Design review: an antibody Fv against a LuxR-type HTH domain

The binder covers one face of a helix and the adjoining loop on an HTH luxR-type domain-containing protein from Bacillales. This surface is polar, with acidic and basic side chains close together. All structures and binding outcomes here come from computation, and none has been measured.

Target sequence: MKSDGKEYGLTKRELEILNLLSQGIRYKTIASKLYLSNGTVRNYASTLYDKLEVKNQEEAVQKARDTGLLS

Starting Fv: VH: QVQLQESGPGLVAPSQSLSITCTVSGFSRRIRRINWVRQPPGKGLEWLGMIYADGSAYYNSALKSRLSISKDNSKSQVFLKMNSLHTDDTARYYCARLQHGDDNYWGQGTTVTVSS VL: DIVLTQSPASLSASVGETVTITCRASGNVFIKLAWYQQKQGKSPQLLVYYASNLADGVPSRFSGSGSGTQYSLKINSLQPDDFGSYYCQHSSFTVTFGGGTKLEIK

Predicted structure:
Amino acid sequence: MKSDGKEYGLTKRELEILNLLSQGIRYKTIASKLYLSNGTVRNYASTLYDKLEVKNQEEAVQKARDTGLLS
Amino acid sequence: QVQLQESGPGLVAPSQSLSITCTVSGFSRRIRRINWVRQPPGKGLEWLGMIYADGSAYYNSALKSRLSISKDNSKSQVFLKMNSLHTDDTARYYCARLQHGDDNYWGQGTTVTVSS
Amino acid sequence: DIVLTQSPASLSASVGETVTITCRASGNVFIKLAWYQQKQGKSPQLLVYYASNLADGVPSRFSGSGSGTQYSLKINSLQPDDFGSYYCQHSSFTVTFGGGTKLEIK
């Protein structure tokens, strides 16, 4: 295991959402699983991409694999 | 902690090129995302562009044809080049880390005057 | 391209007053909105990030709010040290600043 996301300032919730995104789980399903609104999930994804310094979900997942953020 | 310091030419003639260097410390590996911002005297902040850790750069669309941003990780430096200067390009130029929380850092800025 | 419209452009207020500065975005910015204070001759300093989080060391009399396209910075109990310029900022794969608000103390 390589990283817990602190280098990028990821919260536990953001790391949780990143792991779900890496599994191909859609925002709507993430919202349901985590008891959040769709808008809240979109806001989390927006801040997650900003913290990882990536432009989209594909890049976020790839960066997470490359830096060891996923288990 | 990240520290940023700009170094530039001070005075430049119109139609010439501007080169500014941002010296960066505090990254443990290669230089992460760095932005360039300028501020004309008495005016607001204007974003010029940024460079990502992988070396890809993005620019203010209005200035894109005149701008180039690059970096050298071995020297811990980020470079801004602007061609075809006008007197309107007179400003204080900053390099900045525009992240969230405690990852927001600005250099002191360097003043560039474009004058005949 | 996201445009940030800041209002008012300038504002005079007395010590102890409460003031509000607004930032309207031309499209949804998904709370990726920051506020900066800039004192004359100094670099900008972050006050608020992700719409409502105070940066470390910022007094609690500052607060940010908003979502979607409408965002505000509120300063309660204005102090002499609060005069200066304020900017909102949005970032995605490009960055945009608002036009600024100059706050002058009467």

Binder residues carry H: or L: for the heavy or light chain, and target residues have no prefix. Numbering is sequential along each chain shown, rather than following an antibody scheme.

At the start, the light chain lies along the helix at R42, N43, S46, T47, D50 and K51. The heavy chain meets D50 and K51, covers loop residues E53 and K55, and reaches E7 and Y8. Each candidate is built on and compared with the baseline, the best design so far.

Candidate 1. H:R32→Y with L:Y50→K appears highly detrimental to predicted binding. In the baseline, H:R32 of CDR-H1 forms a salt bridge with E53, hydrogen-bonds to the E7 backbone and rests against Y8. L:Y50 of CDR-L2 lies against T47 and K51 and hydrogen-bonds to D50. The model cannot place the candidate reliably, so its contacts are unknown. Tyrosine cannot supply the salt bridge, and lysine trades a ring for a positive charge near K51. Either could be responsible, and neither is kept.

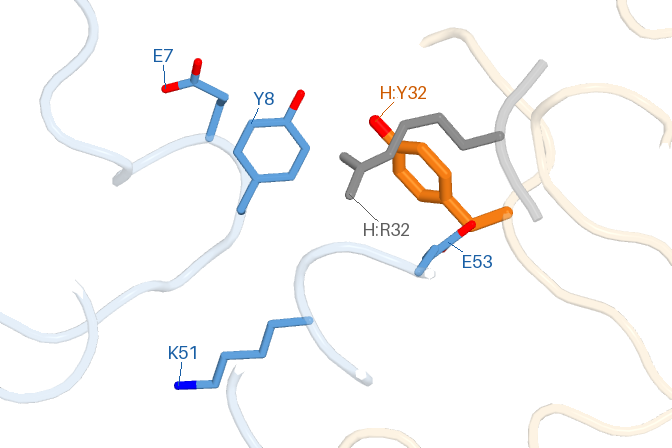
H:R32→Y is shown with target E7, Y8, K51 and E53, with the old side chain gray, the new one orange and target residues blue. The close-ups each come from a single predicted structure, whose polar contacts are dashed; a bond that most other predictions lack is treated as absent in the text.

Candidate 2. Next come H:Q99→R, L:F30→Y and L:K32→L, and the predicted call is enhanced binding. In CDR-H3, H:Q99 touches E53 and hydrogen-bonds to the D50 backbone. Arginine adds a salt bridge to E53, lies against K51 and hydrogen-bonds to its backbone. In CDR-L1, L:Y30 keeps the contact with R42 and gains a backbone hydrogen bond to S46, while L:L32 adds T47 to the lysine's contacts with S46 and D50. H:R33 loses its hydrogen bond to the D50 backbone. Better charge pairing and a closer fit on the helix may both contribute. All three changes enter the baseline.

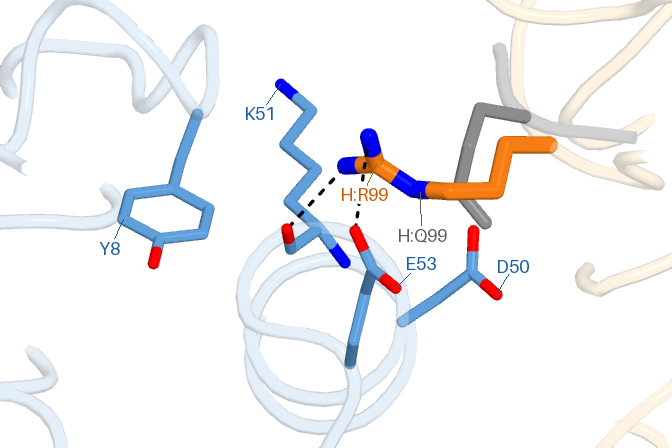
H:Q99→R is shown with target Y8, D50, K51 and E53.

Candidate 3. Combining H:R32→S, H:Y52→W and L:Y50→D greatly weakens predicted binding. No dependable binding arrangement emerges. Serine gives up the charge that H:R32 offers E53, and tryptophan enlarges a CDR-H2 residue already touching E53. Aspartate replaces the L:Y50 ring with a negative charge beside D50, a likely source of repulsion. The baseline stands.

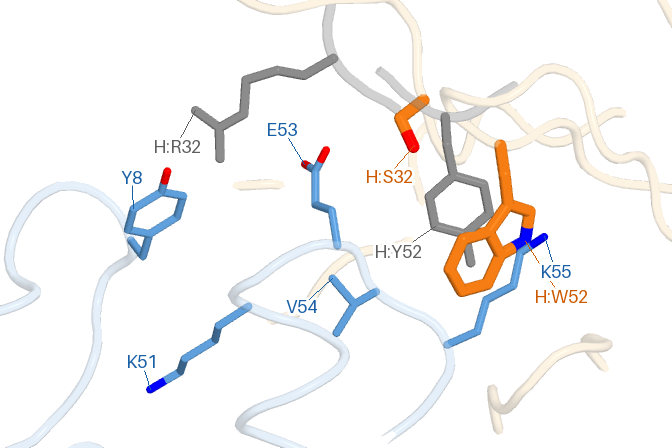
H:Y52→W and H:R32→S are shown with target Y8, K51, E53, V54 and K55.

Candidate 4. With H:R97→T, H:R99→Y and L:L32→F in place, the binder is predicted to bind far worse. Both CDR-H3 arginines form salt bridges with E53 in the baseline, which neither replacement can do. Phenylalanine also adds bulk where L:L32 meets S46, T47 and D50. Lost charge pairing is a reasonable explanation, though the candidate's position is too uncertain to confirm it. The changes are dropped.

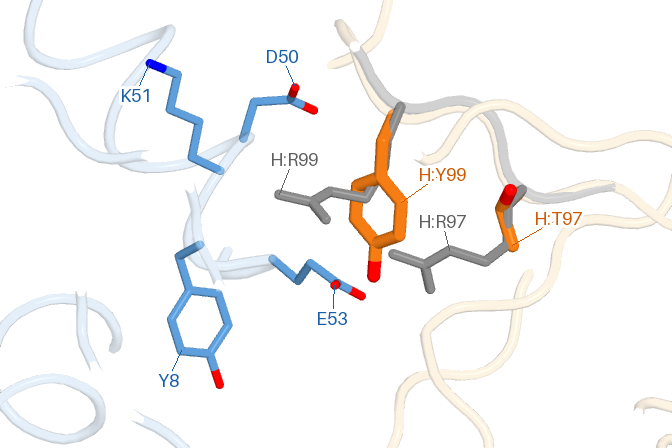
H:R99→Y and H:R97→T are overlaid on the baseline pose, with target Y8, D50, K51 and E53.

Candidate 5. Following H:R99→S, L:Y30→D and L:I31→T, predicted affinity decreases sharply. The baseline has H:R99 against K51 and E53, L:Y30 against R42, and L:I31 against N43 and T47. Each replacement is smaller, and the model no longer settles on a complex. Aspartate could in principle pair with R42, but any such benefit seems outweighed by lost surface contact and the missing arginine. Nothing carries forward.

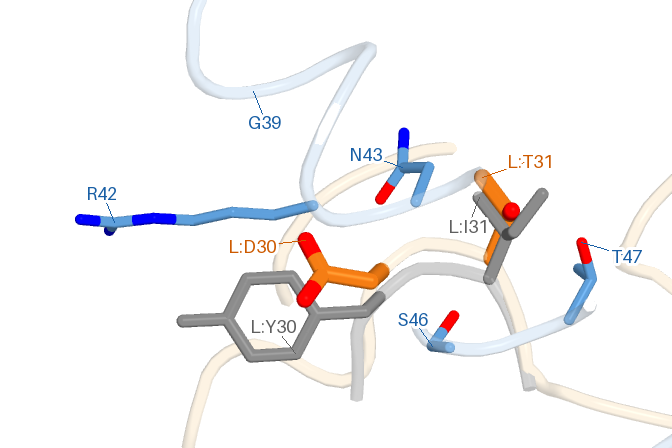
L:Y30→D and L:I31→T are overlaid on the baseline pose, with target G39, R42, N43, S46 and T47.

Candidate 6. Under H:R99→E, L:Y30→E and L:L32→R, predicted binding is severely impaired. The light-chain changes look complementary, offering an acid to R42 and a base to D50. However, they displace side chains that fit against the helix, and H:E99 turns an attraction to E53 into a probable repulsion. No trustworthy model of the complex is available to separate these effects. The baseline is unchanged.

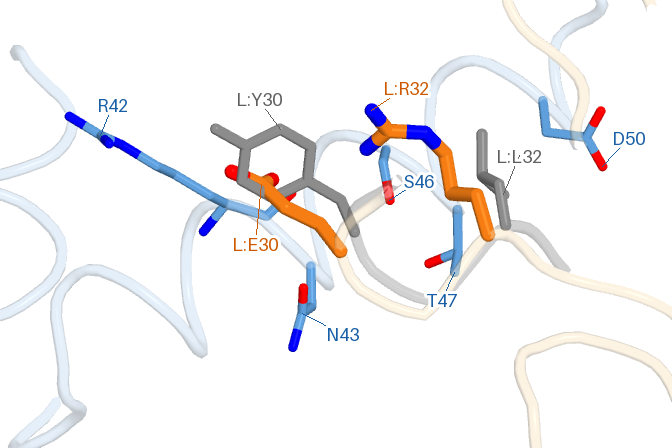
L:L32→R and L:Y30→E are overlaid on the baseline pose, with target R42, N43, S46, T47 and D50.

Candidate 7. The set L:I31→R, L:L32→M and L:S91→N appears very harmful to predicted binding. Longer, more flexible side chains replace the branched pair covering N43, S46, T47 and D50. Asparagine enlarges a CDR-L3 residue that only grazes D50. The binder's placement becomes uncertain, perhaps because this part of the helix suits compact hydrophobic partners. The set is discarded.

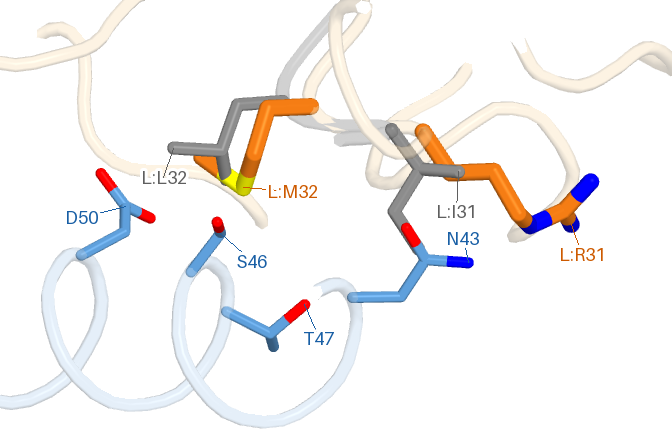
L:L32→M and L:I31→R are shown with target N43, S46, T47 and D50.

Candidate 8. For H:R33→Y with L:S91→A, the predicted call is reduced binding. H:R33 forms a salt bridge with D50, lies against E53 and hydrogen-bonds to it through its own backbone. Tyrosine merely brushes E53. H:R99 switches its salt bridge from E53 to D50 and loses its contacts with K51. L:A91 grazes D50 just as serine does, so the lost arginine is the likelier cause, although it is not tested alone. Neither change is kept.

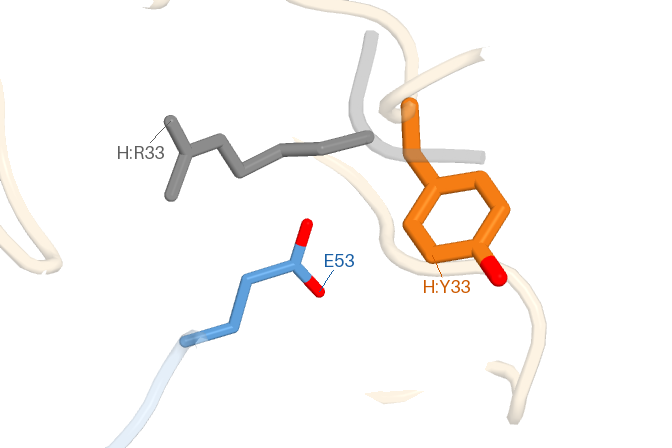
H:R33→Y is shown with target E53, with the baseline binder overlaid on the candidate's pose.

Candidate 9. H:R30→T together with H:D103→M improves predicted binding. H:D103 in CDR-H3 sits close to the like charge of E53, whereas methionine is neutral and makes no persistent target contact. Position H:30 in CDR-H1 has no lasting contact before or after. The gain comes despite the loss of the H:R33 backbone hydrogen bond to E53, the H:Y52 contact with E53 and the packing of H:R99 against K51. Relief of repulsion is a plausible reason, but the two changes are not separated. Both join the baseline.

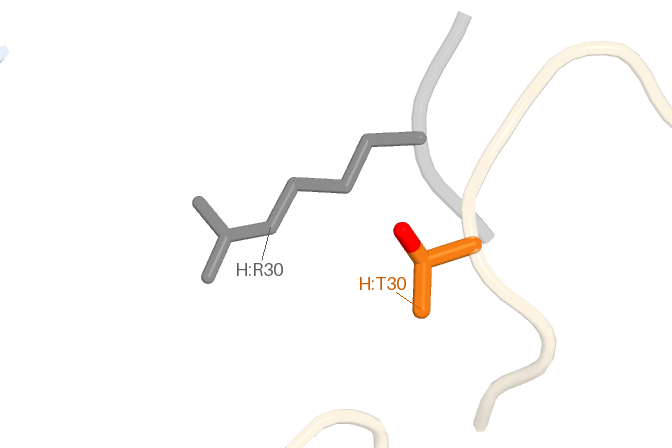
H:R30→T is shown, with no target residue near enough to be drawn.

Candidate 10. With H:H100→L, H:D102→A and L:V95→A, the model suggests that the binder holds the target better. Leucine keeps the histidine's contact with K51 and may suit the hydrocarbon part of that lysine. Positions H:102 in CDR-H3 and L:95 in CDR-L3 make no consistent target contact in either form. H:G101 gains a backbone hydrogen bond to D50, while H:R99 loses its salt bridge to E53 and a hydrogen bond to the D50 backbone. Removing another acid from CDR-H3 may help, but the contacts do not fully explain the gain. This candidate becomes the baseline.

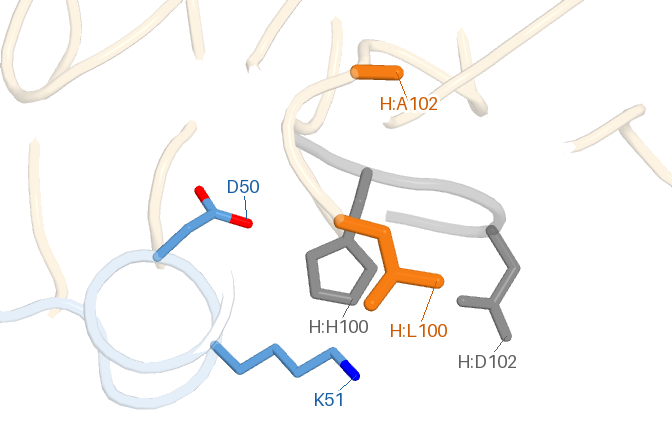
H:H100→L and H:D102→A are shown with target D50 and K51.

Candidate 11. After H:L98→R and L:L32→D, predicted affinity falls steeply. H:L98 in CDR-H3 only skims D50, and L:L32 sits against S46 and T47. Arginine might reach D50 but could also crowd the loop, while aspartate replaces a hydrophobic contact with an acid near D50. The model finds no convincing placement, and the baseline stays.

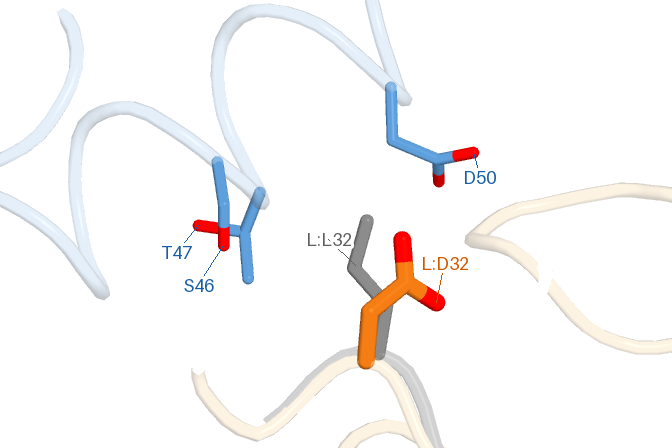
L:L32→D is overlaid on the baseline pose, with target S46, T47 and D50.

Candidate 12. Under H:R33→A, H:L98→W and L:Y50→A, predicted binding is greatly impaired. In this baseline, H:R33 forms salt bridges with both D50 and E53 and hydrogen-bonds to the D50 backbone. L:Y50 covers T47, D50 and K51 and hydrogen-bonds to D50. Alanines can replace little of this, and tryptophan adds bulk beside D50. The complex cannot be modelled with confidence, probably because D50 loses its main partners. The changes are dropped.

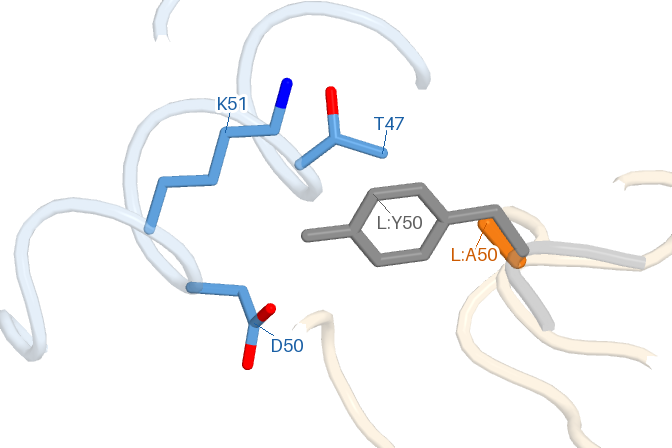
L:Y50→A is overlaid on the baseline pose, with target T47, D50 and K51.

Candidate 13. The combination H:Y58→I, L:Y30→F and L:F93→D appears strongly detrimental to predicted binding. H:Y58 in CDR-H2 hydrogen-bonds to K55, and L:F93 in CDR-L3 rests against it. Neither replacement stays in contact with the target, even though aspartate could pair with lysine. L:F30 retains the R42 contact and the backbone hydrogen bond to S46, which points to the K55 side as the likelier problem. H:Y52 now touches K55, H:R97 forms a salt bridge with E53, and the H:L100 backbone hydrogen-bonds to D50, but these gains do not compensate. The baseline holds.

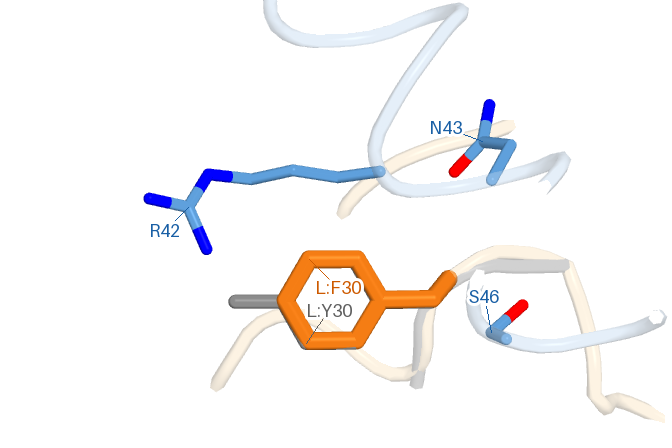
L:Y30→F is shown with target R42, N43 and S46.

Candidate 14. For H:R29→L, L:I31→Y and L:L32→R, the predicted call is much weaker binding. Position H:29 in CDR-H1 has no stable target contact either way. L:Y31 loses the isoleucine's hold on N43 and T47, and L:R32 keeps only a faint contact with S46 and T47. The binder shifts, so that L:Y30 leaves R42 and S46 while H:Y52 meets E53, V54 and K55. The larger side chains seem to unseat CDR-L1 from the helix. None of the changes is retained.

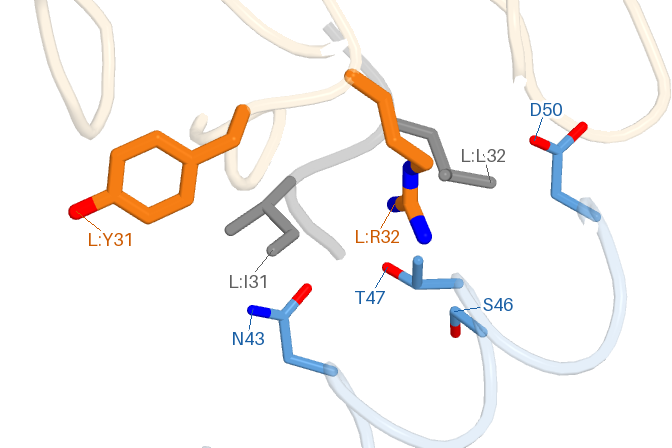
L:L32→R and L:I31→Y are shown with target N43, S46, T47 and D50.

Candidate 15. Introducing H:G101→L, L:Y50→H and L:F93→A substantially weakens predicted binding. Leucine may crowd or reshape CDR-H3 where the glycine backbone hydrogen-bonds to D50. Histidine has less reach than L:Y50 across T47, D50 and K51, and alanine removes the ring beside K55. These remain inferences, since the model gives no reliable orientation. The baseline is kept.

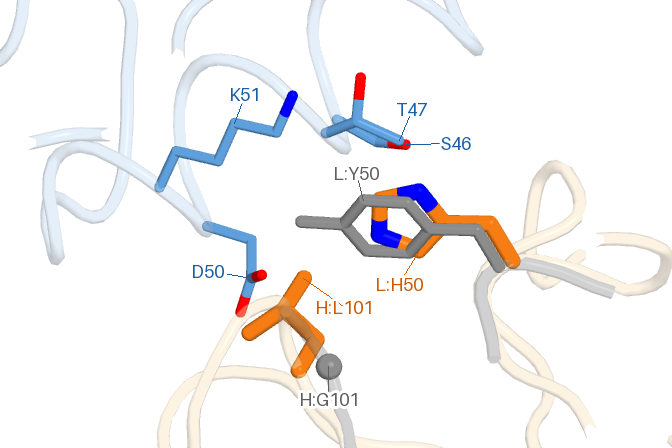
L:Y50→H and H:G101→L are overlaid on the baseline pose, with target S46, T47, D50 and K51.

The best design overall is candidate 10, which has a confidently modelled interface and is predicted to bind far better than the start. It carries H:R30→T, H:Q99→R, H:H100→L, H:D102→A, H:D103→M, L:F30→Y, L:K32→L and L:V95→A.

Final Fv: VH: QVQLQESGPGLVAPSQSLSITCTVSGFSRTIRRINWVRQPPGKGLEWLGMIYADGSAYYNSALKSRLSISKDNSKSQVFLKMNSLHTDDTARYYCARLRLGAMNYWGQGTTVTVSS VL: DIVLTQSPASLSASVGETVTITCRASGNVYILLAWYQQKQGKSPQLLVYYASNLADGVPSRFSGSGSGTQYSLKINSLQPDDFGSYYCQHSSFTATFGGGTKLEIK

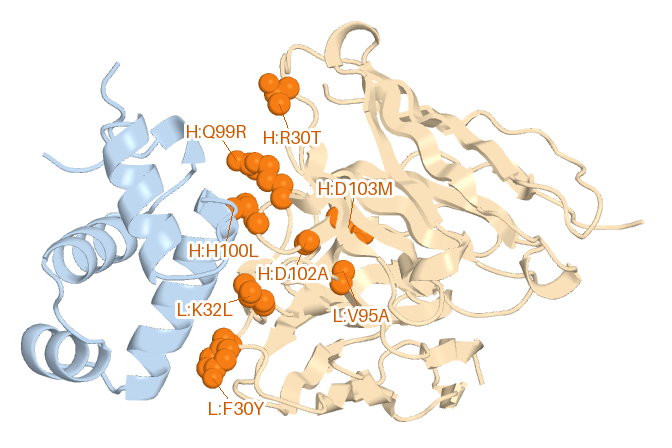
The whole final complex is shown with the target pale blue, the binder pale orange and side chains that differ from the start as orange spheres.

The predictions favor positive charge facing D50 and E53, supplied by H:R32 and H:R33. D50 also takes hydrogen bonds from L:Y50 and the H:G101 backbone. Along the helix, they favor an aromatic ring at L:30 against R42, branched hydrophobic residues at L:31 and L:32 over N43, S46 and T47, and tyrosine at L:50. The target's lysines appear to suit uncharged partners, with H:L100 at K51, and H:Y58 and L:F93 at K55. H:R99 arrives in an improving candidate, but its final contacts do not establish a role for it.

The predictions argue against acids near D50 and E53, against removing the CDR-H1 arginines at H:32 and H:33, and against trading well-fitted rings or branched side chains for charges that merely look complementary. Every candidate combines several changes, so these preferences are better supported as a pattern than at any single position.